The target is a flavodoxin-like domain-containing protein from Actinomycetaceae.

Target sequence: MEEGTVLSDLSQPEKRVLVVYNTITGFSKTYASWIHETLGGDLYALDELESAVKANVVDLQTYDLIIYGAGIRMHIMRGFKSFRALLKDADLLGKGKVIVFATGGTPQHPDRDWKSAARTFTRNELARGEYAYFYLEGGVKYEGLNPVEKKLLRIFSKRVQKYRHWGEWAVAVADKIADGYDHTNRESLEPLLDSARIIMERQ

Starting nanobody, numbered sequentially along the chain: EVQLVESGGGLVQTGDSLRLSCAASGSLSSFQYVAWFRQAPGKQRELVARVDREDDTWYADFAKVRFTISRDTAKQTVYLQMSSLRPEDTAVYYCAVLGFMGLYWGQGTQVTVSS

All structures and outcomes here are computed predictions, and none has been measured.

The first design is W58→F + L103→F. The nanobody's W58, in CDR2, rests on the target's E201, R202 and Q203, while L103, in CDR3, lies against target D194 and I198. Predicted affinity decreases sharply. No reliable complex emerges, so it is unclear whether the smaller ring at 58 or the added bulk at 103 matters more.

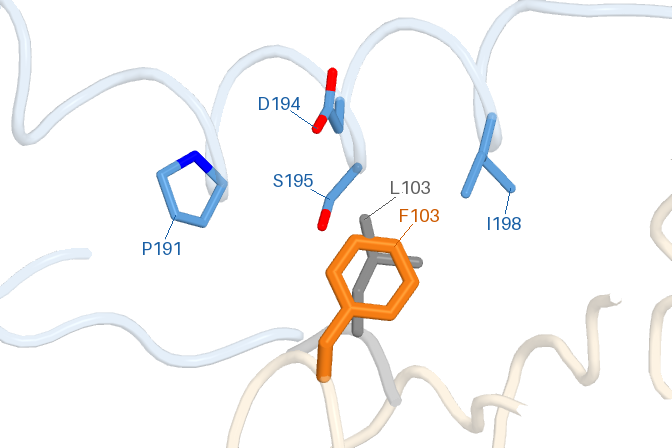
L103→F near target D194 and I198, with the old side chain gray, the new one orange and target residues blue. Only one of the repeated predictions is pictured each time, with dashes for its possible hydrogen bonds; the description keeps to bonds found in a majority of the models.

Next comes R50→N + F100→W. In CDR2, R50 hydrogen-bonds to the target backbone at I198 and E201, close to the like-charged R202. In CDR3, F100 nestles against target F121, L126 and Y133. The pair is predicted to bind much worse. N50 hydrogen-bonds to R202 and W100 additionally reaches W114, but these gains may not repay the lost backbone bonds.

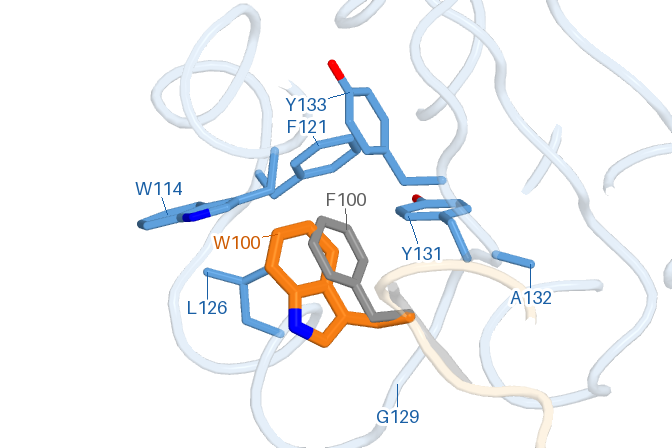
F100→W beside target W114, F121, L126 and Y133.

R50→M + T57→I + L98→W changes that same arginine, a CDR2 threonine grazing target Q203, and a CDR3 leucine seated on target S195, I198 and I199. The design is far inferior by the score, and its placement is uncertain. Tryptophan may be too large for the leucine's spot.

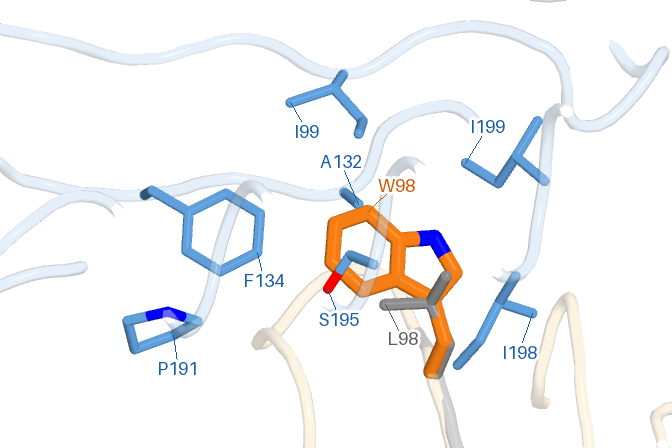
L98→W, overlaid on the earlier pose, near target S195, I198 and I199.

G99→V + F100→V alters neighbors in CDR3. G99 brushes target Y131 and A132, and F100 pairs its backbone with Y133 alongside its ring contacts. Predicted affinity increases, making this the best design so far. V99 still touches only lightly, while V100 keeps the backbone bond and meets G129, as does the nanobody's Q32. Valine favors an extended backbone, so the swaps may steady the pairing with the target's strand.

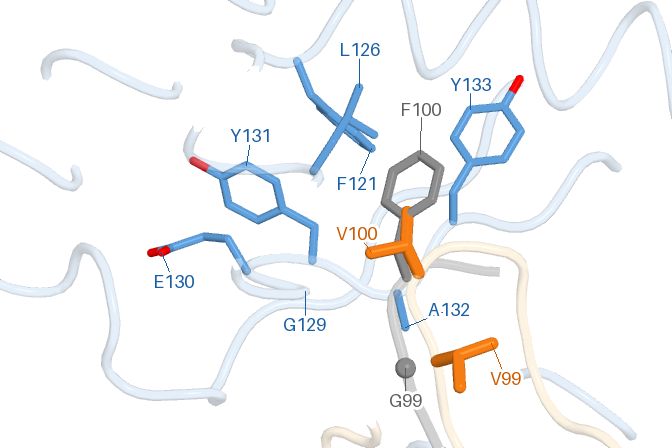
G99→V + F100→V beside target G129, Y131, A132 and Y133.

Building on the valines, Q32→E + R50→P + V100→L replaces a CDR1 glutamine bonded to the target backbone at G129 and Y131, the arginine by I198 and E201, and the valine paired with Y133. This is predicted to diminish binding greatly, and no clear pose forms. Proline has no backbone NH and could distort the strand leading into CDR2.

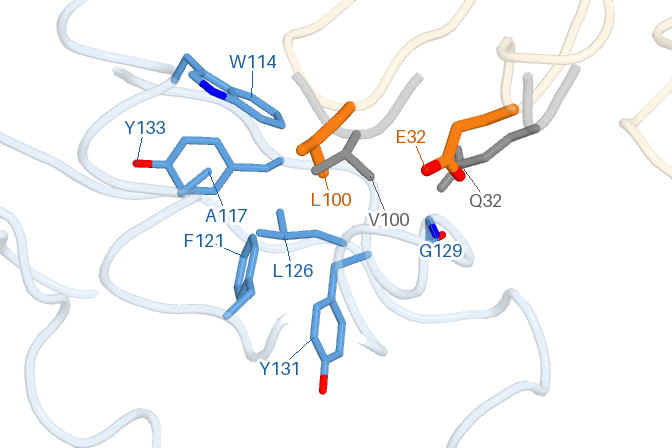
V100→L + Q32→E near target F121, G129, Y131 and Y133.

In W58→Y + L98→R, the tryptophan leaves the target's last few residues, and the leucine gives up a seat now formed by A132, S195 and I199. The design is predicted to bind far worse, with no dependable docking. Burying a charge in that largely nonpolar spot is one plausible cost.

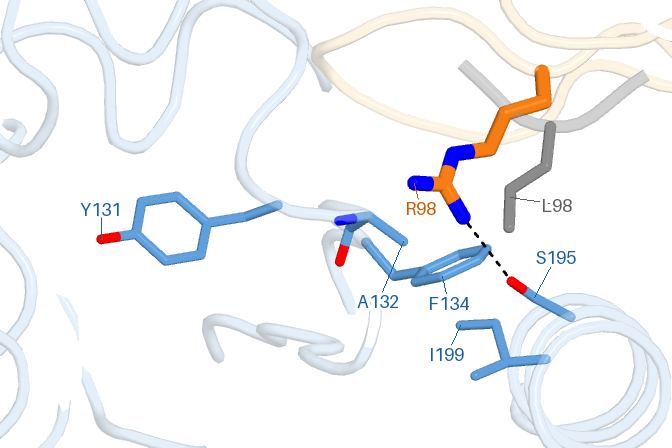
L98→R near target A132, S195 and I199.

Y33→I + Y59→K swaps two tyrosines. Y33, in CDR1, covers target I198 and I199 and hydrogen-bonds to the backbone of G96, while the backbone of Y59, in CDR2, bonds to Q203. The combination is predicted to be very harmful. I33 keeps the greasy contacts but cannot reach G96 with a hydrogen bond, and K59 makes no lasting contact. Nonpolar packing alone seems a poor substitute.

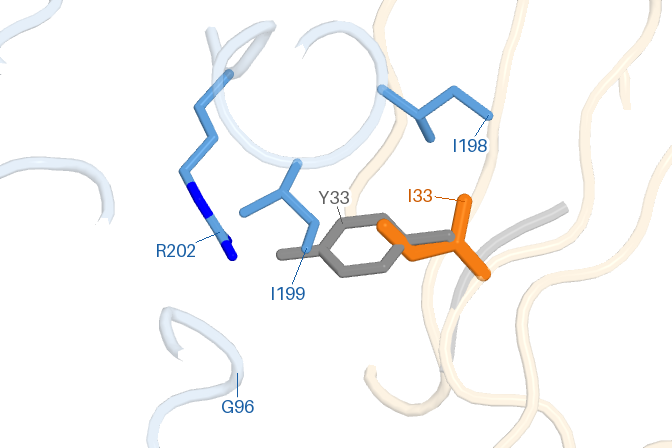
Y33→I among target G96, I198 and I199.

Y33→R + L98→M + V99→I changes both the tyrosine and the leucine that meet target I199, plus the valine skimming Y131 and A132. Predicted affinity decreases steeply, and the model cannot place the nanobody with confidence. Arginine at 33 would bring a charge to two isoleucines, near the target's positive R202, which may be unfavorable.

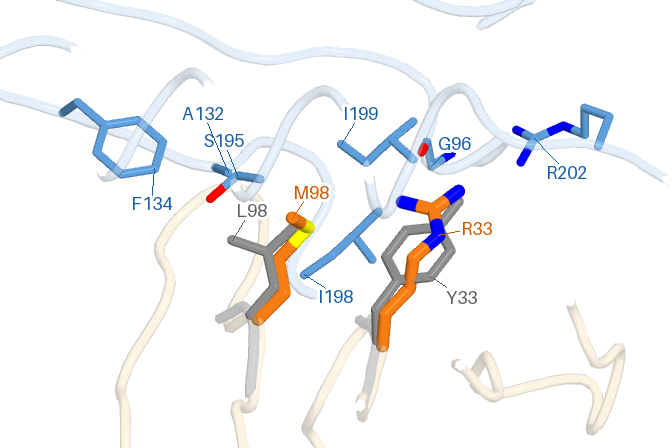
Y33→R + L98→M, overlaid on the earlier pose, near target G96, I198 and I199.

With Y33→M + R50→S, the side chains bonded to the target backbone at G96, I198 and E201 are replaced together. The result is much inferior by the score, with no settled pose. Methionine lacks the tyrosine's hydroxyl and serine lacks the arginine's reach, so both anchors may be gone.

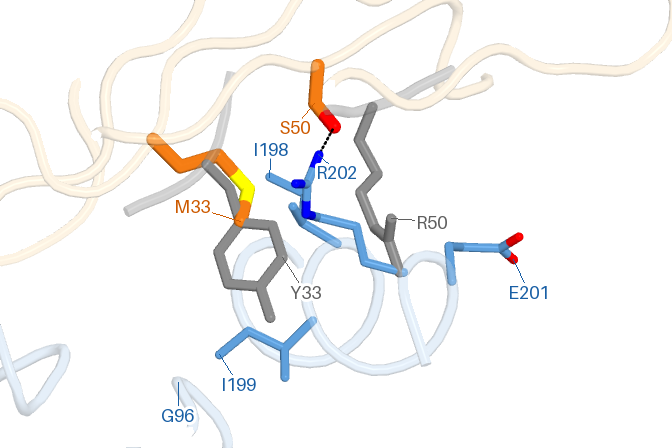
Y33→M + R50→S near target G96, I198 and E201.

R50→Q + W58→D + L103→K replaces the two CDR2 residues around target E201 and the leucine against D194. It is predicted to bind much worse and yields no trustworthy complex. Lysine could in principle pair with D194, but aspartate at 58 sheds a broad ring and puts negative charge near E201.

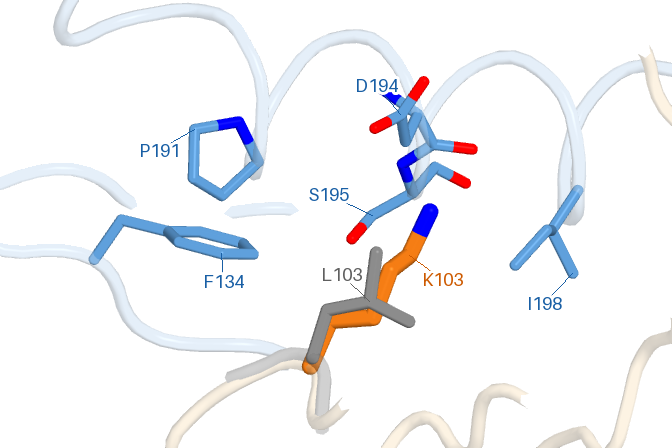
L103→K, overlaid on the earlier pose, near target D194 and I198.

L98→E + L103→F changes the CDR3 leucines, the first on target A132, S195 and I199 and the second on D194. These swaps are predicted to diminish binding severely, leaving the pose unresolved. Glutamate would probably have to shed its water to sit beside I199, with little in return.

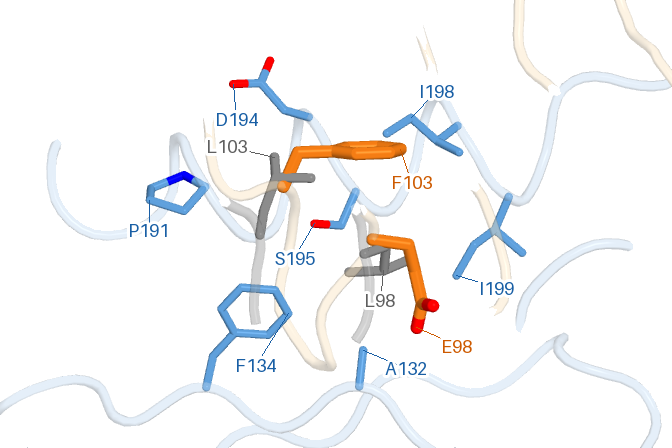
L98→E + L103→F, overlaid on the earlier pose, near target A132, D194 and I199.

Q32→R + R50→G + Y59→R replaces residues with hydrogen bonds to target G129 and Y131, to I198 and E201, and to Q203, respectively. The trio is predicted to boost binding and becomes the best design so far. Both new arginines touch only lightly and G50 has no stable contact, but the nanobody's Y33 now meets R202, F37 meets D194 and L47 meets E201.

Glycine may relieve repulsion with R202 and let the neighbors settle closer. Other designs that removed R50 fared badly, though, so losing the charge is not enough, and no single swap can be credited.

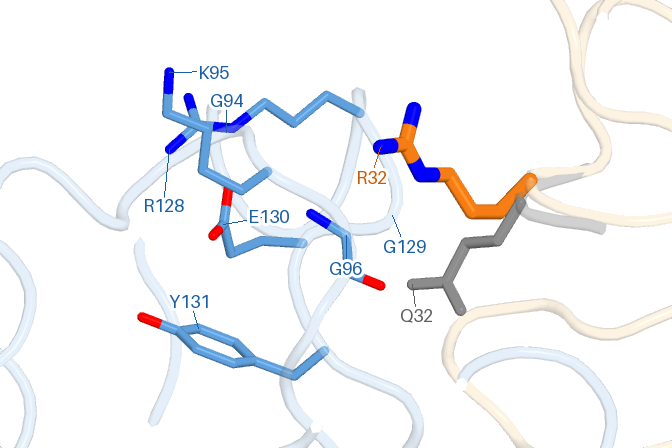
Q32→R near target K95, G96, R128 and G129.

From this new base, R59→A + L98→G trims an arginine grazing target E201 and the leucine on A132, S195 and I199. Predicted affinity decreases greatly. A59 still grazes E201, but G98 loses hold of the target, and the nanobody's Y33 parts from G96, I199 and R202. This suggests that the leucine both fills space and helps position the tyrosine.

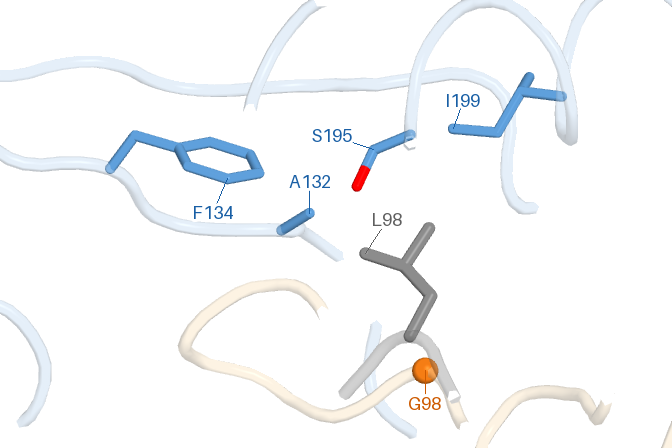
L98→G near target A132, S195 and I199.

R32→L + Y33→H + D52→L replaces an arginine skimming the target's loops, the tyrosine spanning G96 and the I198 helix, and a CDR2 aspartate salt-bridged to R202. The design is far inferior by the score. L32 makes only glancing contact, H33 misses G96 and I199, and L52 touches R202 without pairing with its charge. The lost polar links are a likely cost.

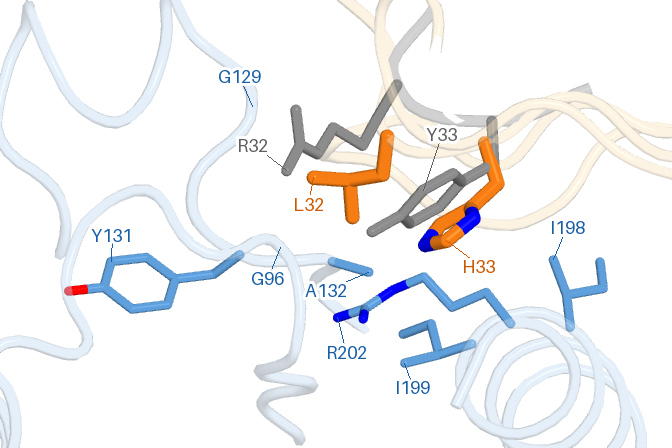
Y33→H + R32→L near target G96, G129, I198 and R202.

R32→K + L98→G + L103→F alters the light contact near target G129 and the leucines on I199 and D194. It is predicted to be very harmful, and no convincing pose appears. Lysine preserves the charge at 32, so an empty space at 98 or crowding at 103 seems the likelier cause.

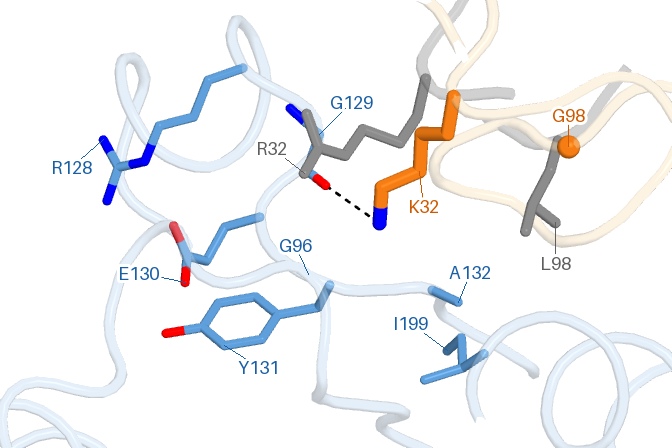
R32→K + L98→G near target G129, A132 and I199.

R32→T + W58→L + L98→E changes the same arginine, the leucine on target I199, and a tryptophan that now hydrogen-bonds to the backbone of I198 while covering E201 and R202. The design is predicted to bind far worse, with uncertain docking. Leucine cannot supply the indole's hydrogen bond, and glutamate again looks ill suited to position 98.

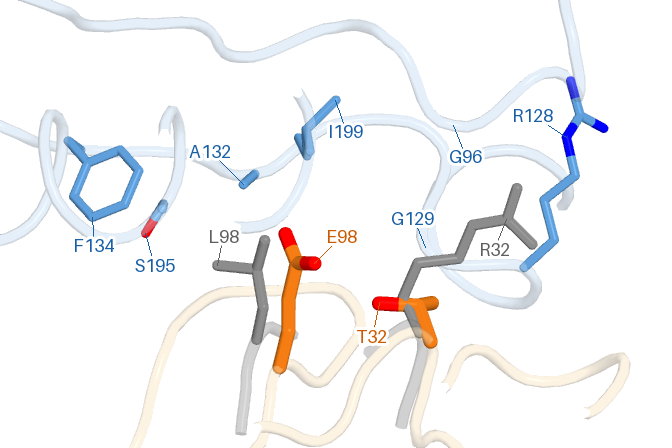
R32→T + L98→E, overlaid on the earlier pose, near target G129, A132 and I199.

Y33→F + L103→H removes the hydroxyl that bonds to target G96 and replaces the leucine on D194. Predicted affinity decreases markedly, and no reliable complex forms. Since phenylalanine keeps the ring, the hydroxyl may be important, although the histidine could equally be responsible.

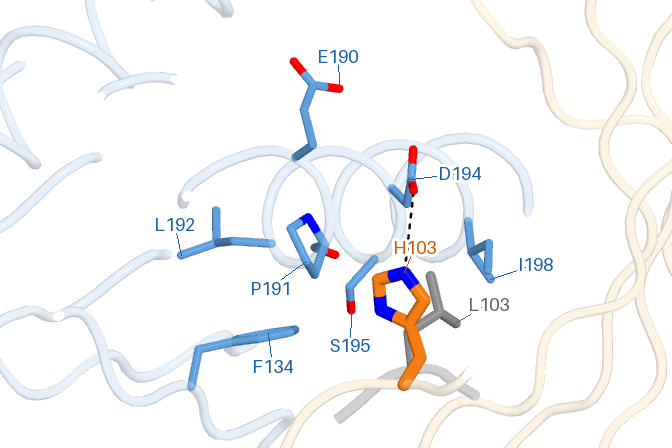
L103→H near target P191, D194 and I198.

R32→Q + R53→K + L103→V changes the arginine brushing target K95 and G96, a CDR2 arginine bonded to the backbone of R128, and the leucine on D194. The set is predicted to diminish binding greatly, with no clear pose to explain why. Lysine and valine are both shorter than the residues they replace and may fall short of their partners.

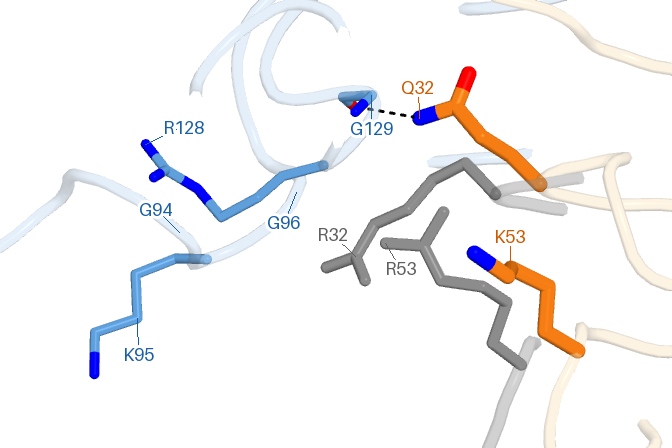
R32→Q + R53→K near target K95, G96, R128 and G129.

The best design overall carries Q32→R + R50→G + Y59→R + G99→V + F100→V. It is far superior to the start by the score, and its interface is modeled with confidence.

Final sequence: EVQLVESGGGLVQTGDSLRLSCAASGSLSSFRYVAWFRQAPGKQRELVAGVDREDDTWRADFAKVRFTISRDTAKQTVYLQMSSLRPEDTAVYYCAVLVVMGLYWGQGTQVTVSS

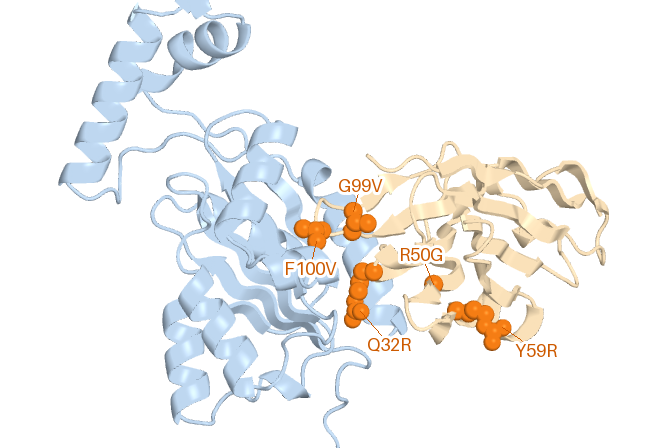
The final complex, with the target pale blue, the nanobody pale orange and side chains that differ from the start as orange spheres.

The predictions favor a binder that covers the target's C-terminal helix, especially I198 and I199. Tyrosine at nanobody position 33 packs there while bonding to target G96, leucine at 98 fits between the helix and A132, and tryptophan at 58 offers both a broad face and a hydrogen bond. The nanobody's A35, F37 and L47 complete the nonpolar cover, with L103 against target D194.

Around this core, the favored design pairs binder R45 with target D194 and binder D52 with target R202, and bonds R53 to the backbone of R128. In CDR3, valines at 99 and 100 suit the target's strand, with V100 bonded to Y133 and M101 resting on W114. Glycine at 50 is favored in company with arginines at 32 and 59.

The main things to avoid appear to be charge, extra bulk or a gap at 98, loss of the hydrogen-bonding rings at 33 and 58, and replacement of the leucine at 103. Every swap came with others, so these preferences are inferred from recurring patterns.